Student: What surface does the binder cover on this target, immunity protein 42 of a Providencia polymorphic toxin system?

Tutor: It covers the exposed edge of a beta sheet and a neighboring patch of aromatic and leucine side chains, bordered by lysines. The 72-residue minibinder pairs its third strand with that edge and lays its first helix on the patch. All structures and outcomes here are computed, not measured.

Student: The target sequence is: MSKNESWGNEKFVYGYCDFENYWGEDLSHVVLTHFVSGYFDITKKLLTSKEIYDIPNKAELKKVFTILFERNKIDSYDFWSLKLVTKSGEVYETKEPLRCTISIDDSEFVILGINGDAKTFYIAFSVMIGCNVKLEKVD

The starting binder is: DLEFFYFVLDFAARMRATPEIRVERLPNGNYRATVTFEFYDREDDPDGKVPDTIYLEIEITEAEAREVARHQ

In silico complex, binder last:
Amino acid sequence: MSKNESWGNEKFVYGYCDFENYWGEDLSHVVLTHFVSGYFDITKKLLTSKEIYDIPNKAELKKVFTILFERNKIDSYDFWSLKLVTKSGEVYETKEPLRCTISIDDSEFVILGINGDAKTFYIAFSVMIGCNVKLEKVD
Amino acid sequence: DLEFFYFVLDFAARMRATPEIRVERLPNGNYRATVTFEFYDREDDPDGKVPDTIYLEIEITEAEAREVARHQ
């Protein structure tokens, strides 16, 4: 995939997320959520969300989710959550939003993925390693 | 301050979306402004059937709330 021009201003950036399904089966749908909030200043929240349907096992979907985030990282953190529903009807989700902040050195391109063997949601950045969290089955 | 508010409005304009803007008074005397809209990310999504949703929530002063209200 060729790199697209980044949009934004001195303080804010548009980010572009890929999604890859390594759950081990097809998904009926996934809900992806990102928001920016401070640790000390909790009076603001900028949230984006996307539902994606009918995702084959091993599919890698490019630029399927757009996020907005702050370029400056003084009291500004990125939080992520995911809910998935398999074609077989199982539901897994993040228990709480995962704090995984895009660093000043990272590009605006992010990879989001799920691993069915580990039952994890992972986030990969262009420079920093990213994050990994367990998904919990919803009964 | 209204920097997030104007950035999000600019994004809505670039996406040709019409934002829903609401302002409500809080018990502490400040106001909560919200901006909500949907937009379609068509890059690498050939059928474009499901939009992205954006939601901004900020707590603002009465003076800022009057300014936000002009954009409703």

The first round changes binder isoleucine 54 to valine. From the third strand, the isoleucine touches target Leu46, Thr48 and Leu68. Is the target held more firmly?

Tutor: Yes, far more firmly in the prediction. Val54 keeps only Leu68, and the helix loses contact with target Tyr14 and Trp7. The contacts don't explain the gain, but a smaller side chain may fit a tight space better. This becomes the reference, the best design so far, on which new mutations are made.

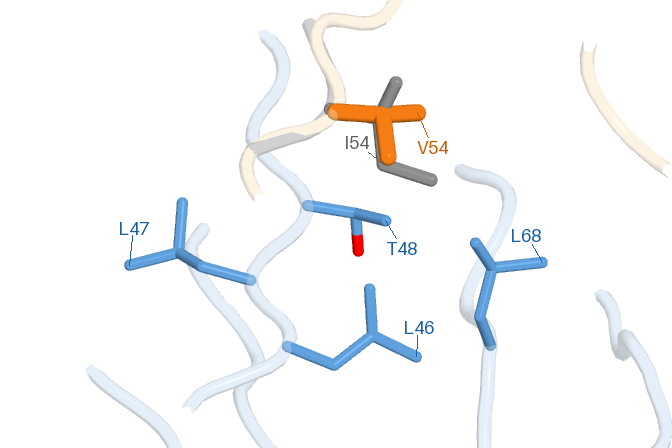
Isoleucine 54 to valine, with the old side chain gray, the new one orange, and target Leu46, Thr48 and Leu68 blue. Only one of the repeated predictions is pictured each time, with dashes for its possible hydrogen bonds; a bond that most other predictions lack is treated as absent in the text.

Student: Next come phenylalanine 7 to leucine in the helix, with tyrosine 55 to leucine and glutamate 59 to histidine in the strand. Phe7 touches target Phe12, Val13 and Leu68, Tyr55 target Leu47, and Glu59 target Thr43. Does binding go up?

Tutor: No, predicted binding is far worse. Leu7 reaches only Phe12, and Leu55 keeps its backbone hydrogen bond but stops packing against Leu47. His59 adds a backbone bond to Thr43, while contacts with target Thr66 and Leu68 disappear elsewhere. Lost packing is a plausible cause, though no single mutation can be blamed.

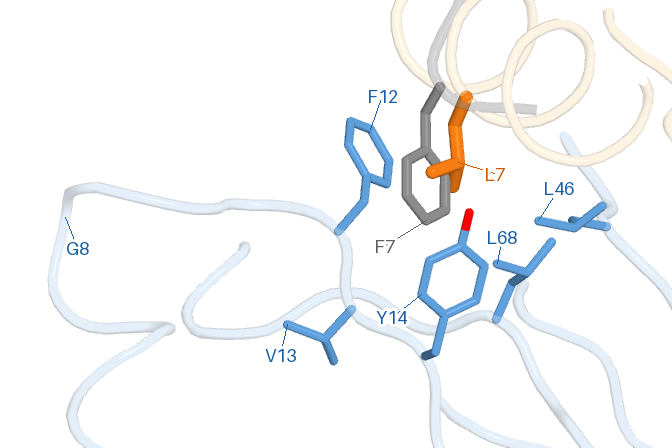
Phenylalanine 7 to leucine, near target Phe12, Val13 and Leu68.

Student: Binder Val54 rests on target Leu68. Does the design bind better with valine 54 to tyrosine?

Tutor: No, it is predicted to be far worse, and no reliable bound arrangement emerges. Since valine also beats isoleucine, a large ring probably has no room here.

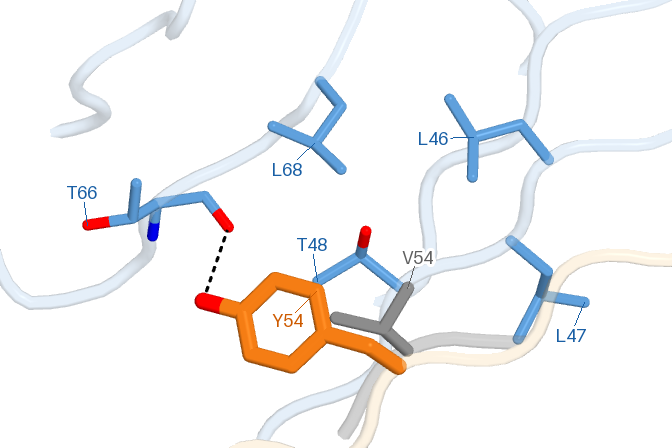
Valine 54 to tyrosine, among target Leu46, Thr48, Thr66 and Leu68.

Student: In the helix, Phe4 touches target Phe12, Lys44, Leu46 and Glu70. Would phenylalanine 4 to leucine cost the binder its grip?

Tutor: No, its modelled grip tightens, and Leu4 joins the reference. Leucine touches only Phe12, but binder Phe7, Asp10 and Arg14 now reach target Trp7. The smaller side chain may let the helix settle more comfortably.

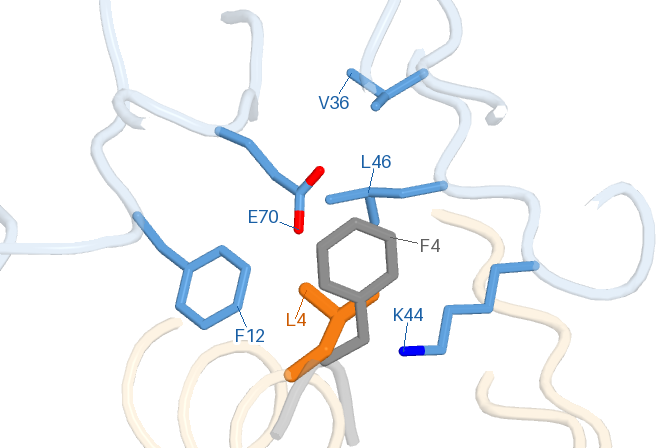
Phenylalanine 4 to leucine, near target Phe12, Lys44, Leu46 and Glu70.

Student: Ile58, in the binder's third strand, lies against target Lys44. I'm curious whether isoleucine 58 to leucine holds the target more firmly.

Tutor: No, about as firmly, by the prediction. Leucine also lies against Lys44, whose hydrocarbon stem seems to accept either shape. The reference keeps isoleucine.

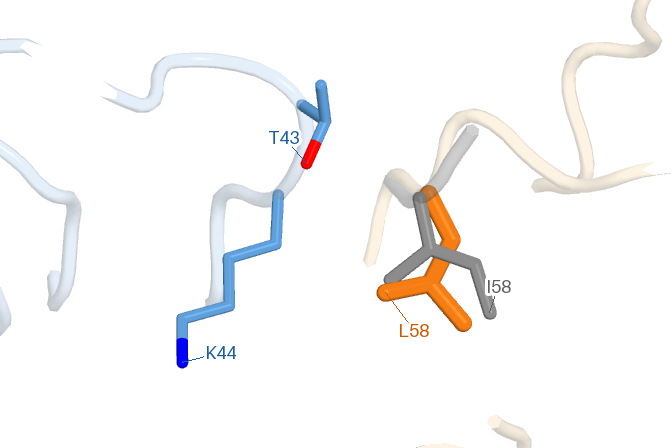
Isoleucine 58 to leucine, beside target Thr43 and Lys44.

Student: Binder Asp44 sits in a loop, touching target Lys63. Does aspartate 44 to alanine improve binding?

Tutor: No, computed binding stays about the same. Alanine touches target Val64 instead, and binder Glu43 gains a salt bridge to Lys63, which may compensate. The mutation is not kept.

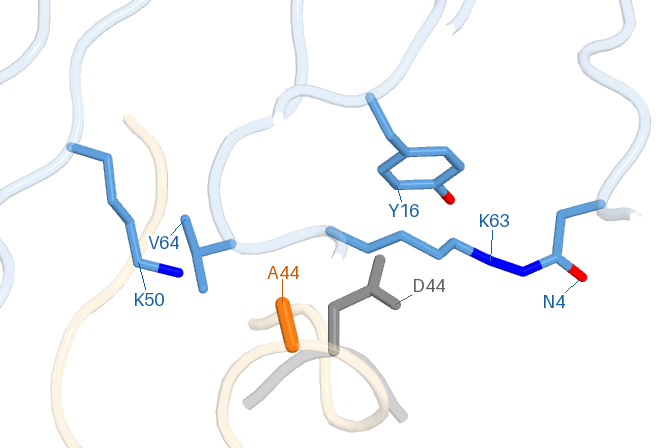
Aspartate 44 to alanine, near target Tyr16, Lys63 and Val64.

Student: Binder Phe7 now meets target Trp7, Phe12, Val13 and Leu68. Is binding better with phenylalanine 7 to tryptophan?

Tutor: No, it is predicted to be about the same, so the reference stands. The larger ring still covers Phe12, Val13 and Leu68, though it misses target Trp7, and binder Val8 leaves target Leu46. Either aromatic seems able to fill this patch.

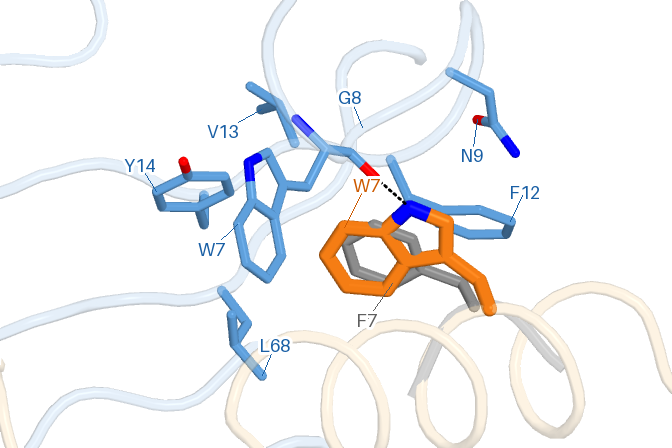
Binder phenylalanine 7 to tryptophan, near target Trp7, Phe12, Val13 and Leu68.

Student: In the binder's loop, Glu43 touches target Ser2. Would glutamate 43 to aspartate loosen the grip?

Tutor: No, the expected grip is much the same, and Glu43 stays. The shorter aspartate finds no lasting partner, and the helix loses its contacts with target Trp7. That suggests none of these contacts contributes much.

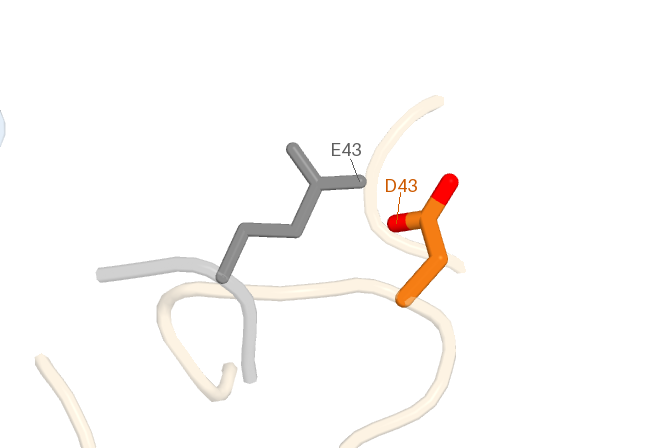
Glutamate 43 to aspartate, with the old binder laid onto the new pose and no target residue close enough to draw.

Student: Asp10, on the binder's helix, leans on target Trp7. Does aspartate 10 to tyrosine leave the target more firmly bound?

Tutor: No, about as firmly in the model, so it is not carried forward. Tyrosine also leans on Trp7. Binder Arg14 trades Trp7 for a hydrogen bond to target Tyr14, Leu4 gains target Leu46, and Glu3 stops packing against target Lys11. These shifts may cancel out.

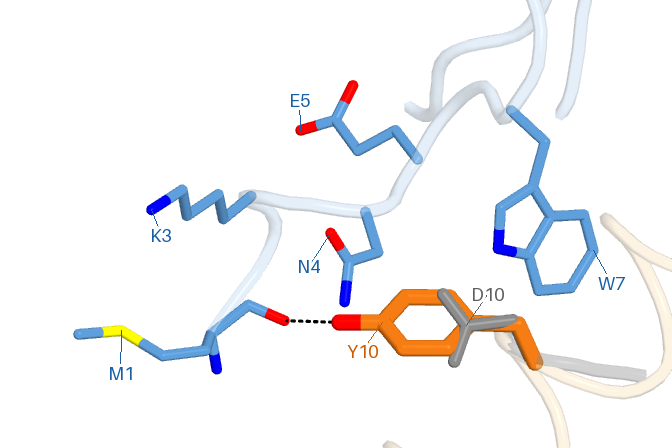
Aspartate 10 to tyrosine, near target Glu5 and Trp7.

Student: The next round combines proline 51 to serine, threonine 53 to histidine and valine 54 to tyrosine. The loop's Pro51 grazes target Ser49 and Lys50. In the strand, Thr53 makes a backbone bond with Ser49, and Val54 touches target Leu68. Does binding improve?

Tutor: No, predicted binding is far worse, with no trustworthy placement of the binder. Tyr54 does this alone in an earlier round, so it is probably sufficient. The other mutations can't be judged.

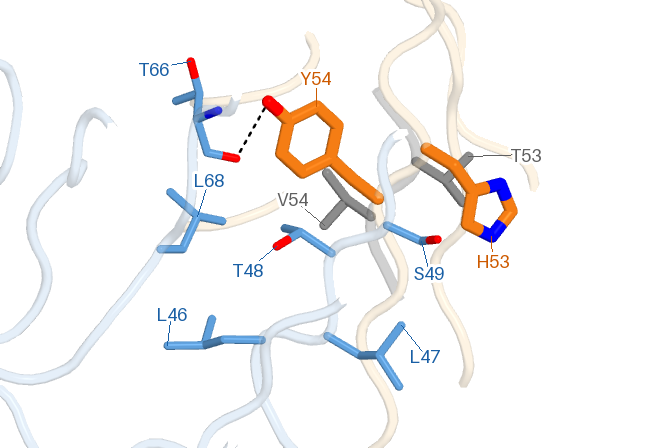
Valine 54 to tyrosine and threonine 53 to histidine, near target Thr48, Ser49 and Leu68.

Student: Back to binder Glu43, against target Ser2. Does the design bind better with glutamate 43 to threonine?

Tutor: No, the prediction is about the same, and the reference is unchanged. Threonine makes no stable target contact, and binder Glu3 loses its packing against target Lys11. Neither length nor charge seems important at position 43.

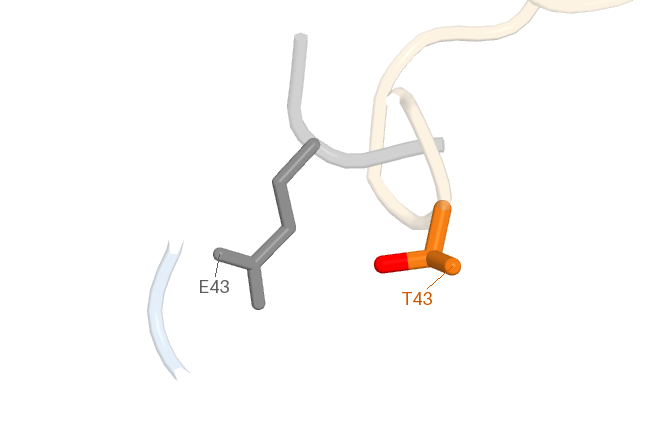
Glutamate 43 to threonine, with the old binder overlaid on the new pose and no target residue near enough to show.

Student: Now take aspartate 41 to glutamate in the loop, with aspartate 52 to glutamine and leucine 56 to tryptophan in the strand. Asp41 brushes target Lys3 and Tyr16. Asp52 forms a salt bridge with target Lys50 and bonds to the backbone of target Thr66, while Leu56 touches target Leu46. Would the grip loosen?

Tutor: Yes, the predicted grip loosens greatly. Yet Glu41 gains target Lys50, Val64, Phe65 and Thr66, Gln52 keeps the backbone bond, and Trp56 still meets Leu46. Losing the salt bridge or crowding in a tryptophan could outweigh the added contacts, but this round can't separate the causes.

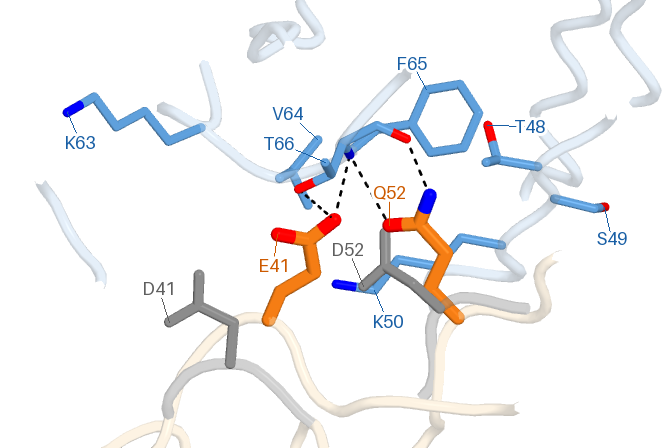
Aspartate 52 to glutamine and aspartate 41 to glutamate, near target Lys50, Val64, Phe65 and Thr66.

Student: Then come aspartate 44 to alanine, valine 50 to threonine and tyrosine 55 to valine. In the loop, Asp44 touches target Lys63, and Val50 target Glu51 and Tyr53. The strand's Tyr55 pairs with and rests on target Leu47. Is the target held more firmly?

Tutor: Yes, more firmly in the prediction, and all three enter the reference. Thr50 keeps Tyr53 and hydrogen-bonds to the Glu51 backbone. Ala44 touches target Tyr16 and Lys63, binder Asp41 bonds to Tyr16, and Val55 retains just the backbone pairing. Threonine offers a hydroxyl in valine's shape, which may suit this polar spot, but its contribution isn't isolated.

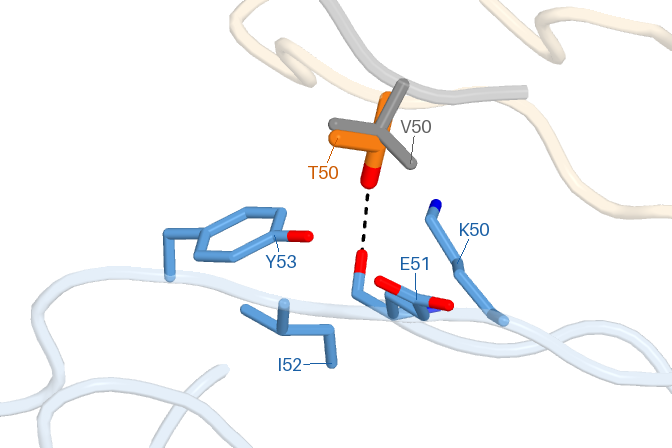
Valine 50 to threonine, beside target Lys50, Glu51 and Tyr53.

Student: In this reference, binder Phe7 covers target Phe12, Val13 and Leu68. Does phenylalanine 7 to tryptophan raise binding here?

Tutor: No, computed binding stays about the same, and phenylalanine remains. Tryptophan keeps those partners and adds target Trp7, which binder Asp10 lets go. The extra ring area apparently offers no net benefit.

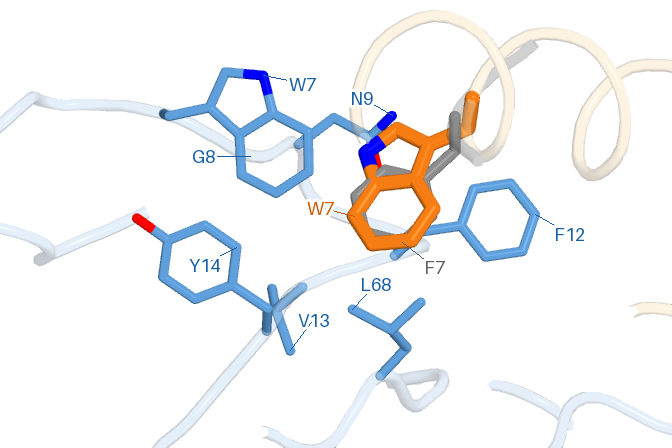
Binder phenylalanine 7 to tryptophan, with target Trp7, Phe12, Val13 and Leu68.

Student: What about phenylalanine 7 to valine, aspartate 45 to threonine and isoleucine 58 to tyrosine? Phe7 covers that same patch, the loop's Asp45 forms a salt bridge with target Lys50, and Ile58 touches target Lys44. Is binding better?

Tutor: No, it is predicted to be far worse. Val7 touches target Trp7 and Phe12 but misses Val13 and Leu68. Thr45 loses the salt bridge, while Tyr58 stays on Lys44. Both losses could matter, in unknown proportions.

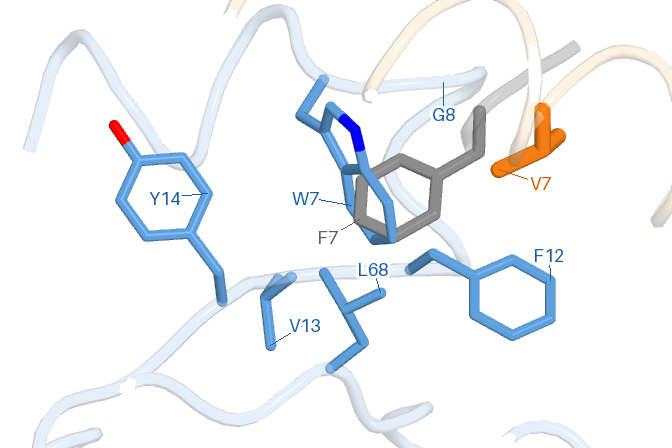
Phenylalanine 7 to valine, near target Phe12, Val13 and Leu68.

Student: Would phenylalanine 7 to leucine alone, replacing the ring on target Phe12, Val13 and Leu68, weaken the grip?

Tutor: Yes, the modelled grip loosens. Leucine reaches target Trp7 and Phe12 but not Val13 or Leu68, and the binder's loop loses target Tyr16. With tryptophan tolerated, this suggests that spanning the patch takes an aromatic ring.

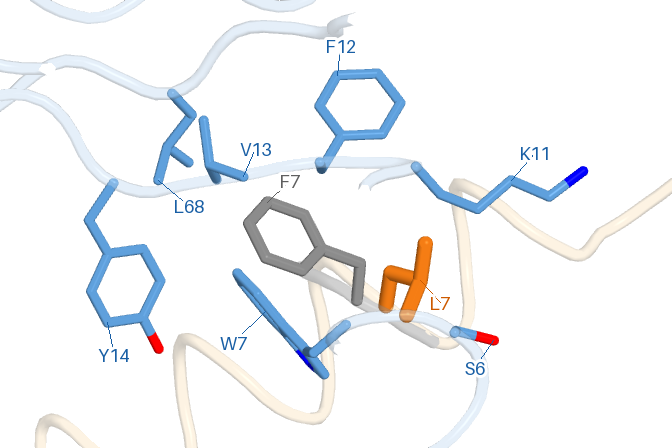
Binder phenylalanine 7 to leucine, with target Trp7, Phe12, Val13 and Leu68.

Student: Binder Asp10 rests against target Trp7. I wonder whether aspartate 10 to arginine gives a firmer hold.

Tutor: No, the predicted hold is far weaker. Arginine has no steady target partner, and packing against target Lys44, Leu46 and Tyr16 thins elsewhere. Tyrosine is tolerated here, and other rounds lose the Trp7 contact harmlessly, so the positive charge may be the trouble, perhaps through repelling binder Arg14 a helical turn away.

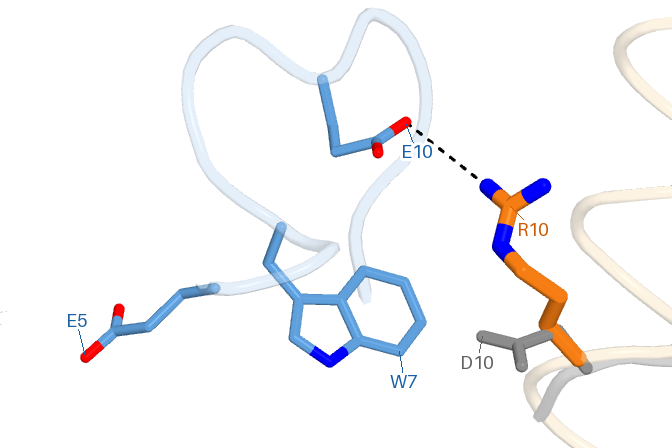
Aspartate 10 to arginine, near target Glu5, Trp7 and Glu10.

Student: Which design comes out best overall?

Tutor: The one carrying Leu4, Ala44, Thr50, Val54 and Val55. It is predicted to bind far better than the start, with a confidently modelled interface.

Its sequence is: DLELFYFVLDFAARMRATPEIRVERLPNGNYRATVTFEFYDREADPDGKTPDTVVLEIEITEAEAREVARHQ

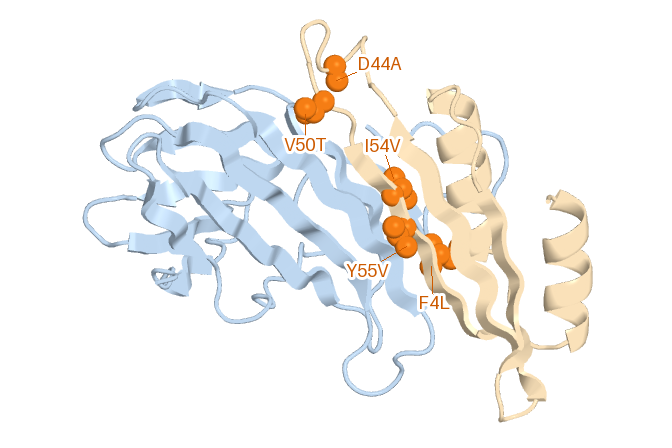
The final complex, with the target pale blue, the binder pale orange and side chains that differ from the start as orange spheres.

Student: So what does this target want from a binder?

Tutor: The predictions favor a strand that pairs with the target's sheet edge, using the backbone of binder positions 53, 55, 57 and 59 to meet target Ser49, Leu47, Lys45 and Thr43. Between these, position 54 does best with a compact valine against target Thr48 and Leu68, while binder Leu56 and Ile58 supply aliphatic packing.

On the helix, they favor phenylalanine or tryptophan at position 7, spanning target Phe12, Val13 and Leu68, and leucine over phenylalanine at position 4. Binder Phe11 also covers target Tyr14 and Leu68, though it is never varied.

Around the loop, the favored design is polar. Binder Asp45 and Asp52 pair with target Lys50, Asp41 bonds to target Tyr16, and Thr50 bonds to the backbone of target Glu51. These positions change only in combinations, so their individual worth is less certain, whereas position 43 appears tolerant.

The predictions argue against tyrosine at binder position 54, a smaller aliphatic residue at 7 and arginine at 10, and more tentatively against removing the acids that face target Lys50.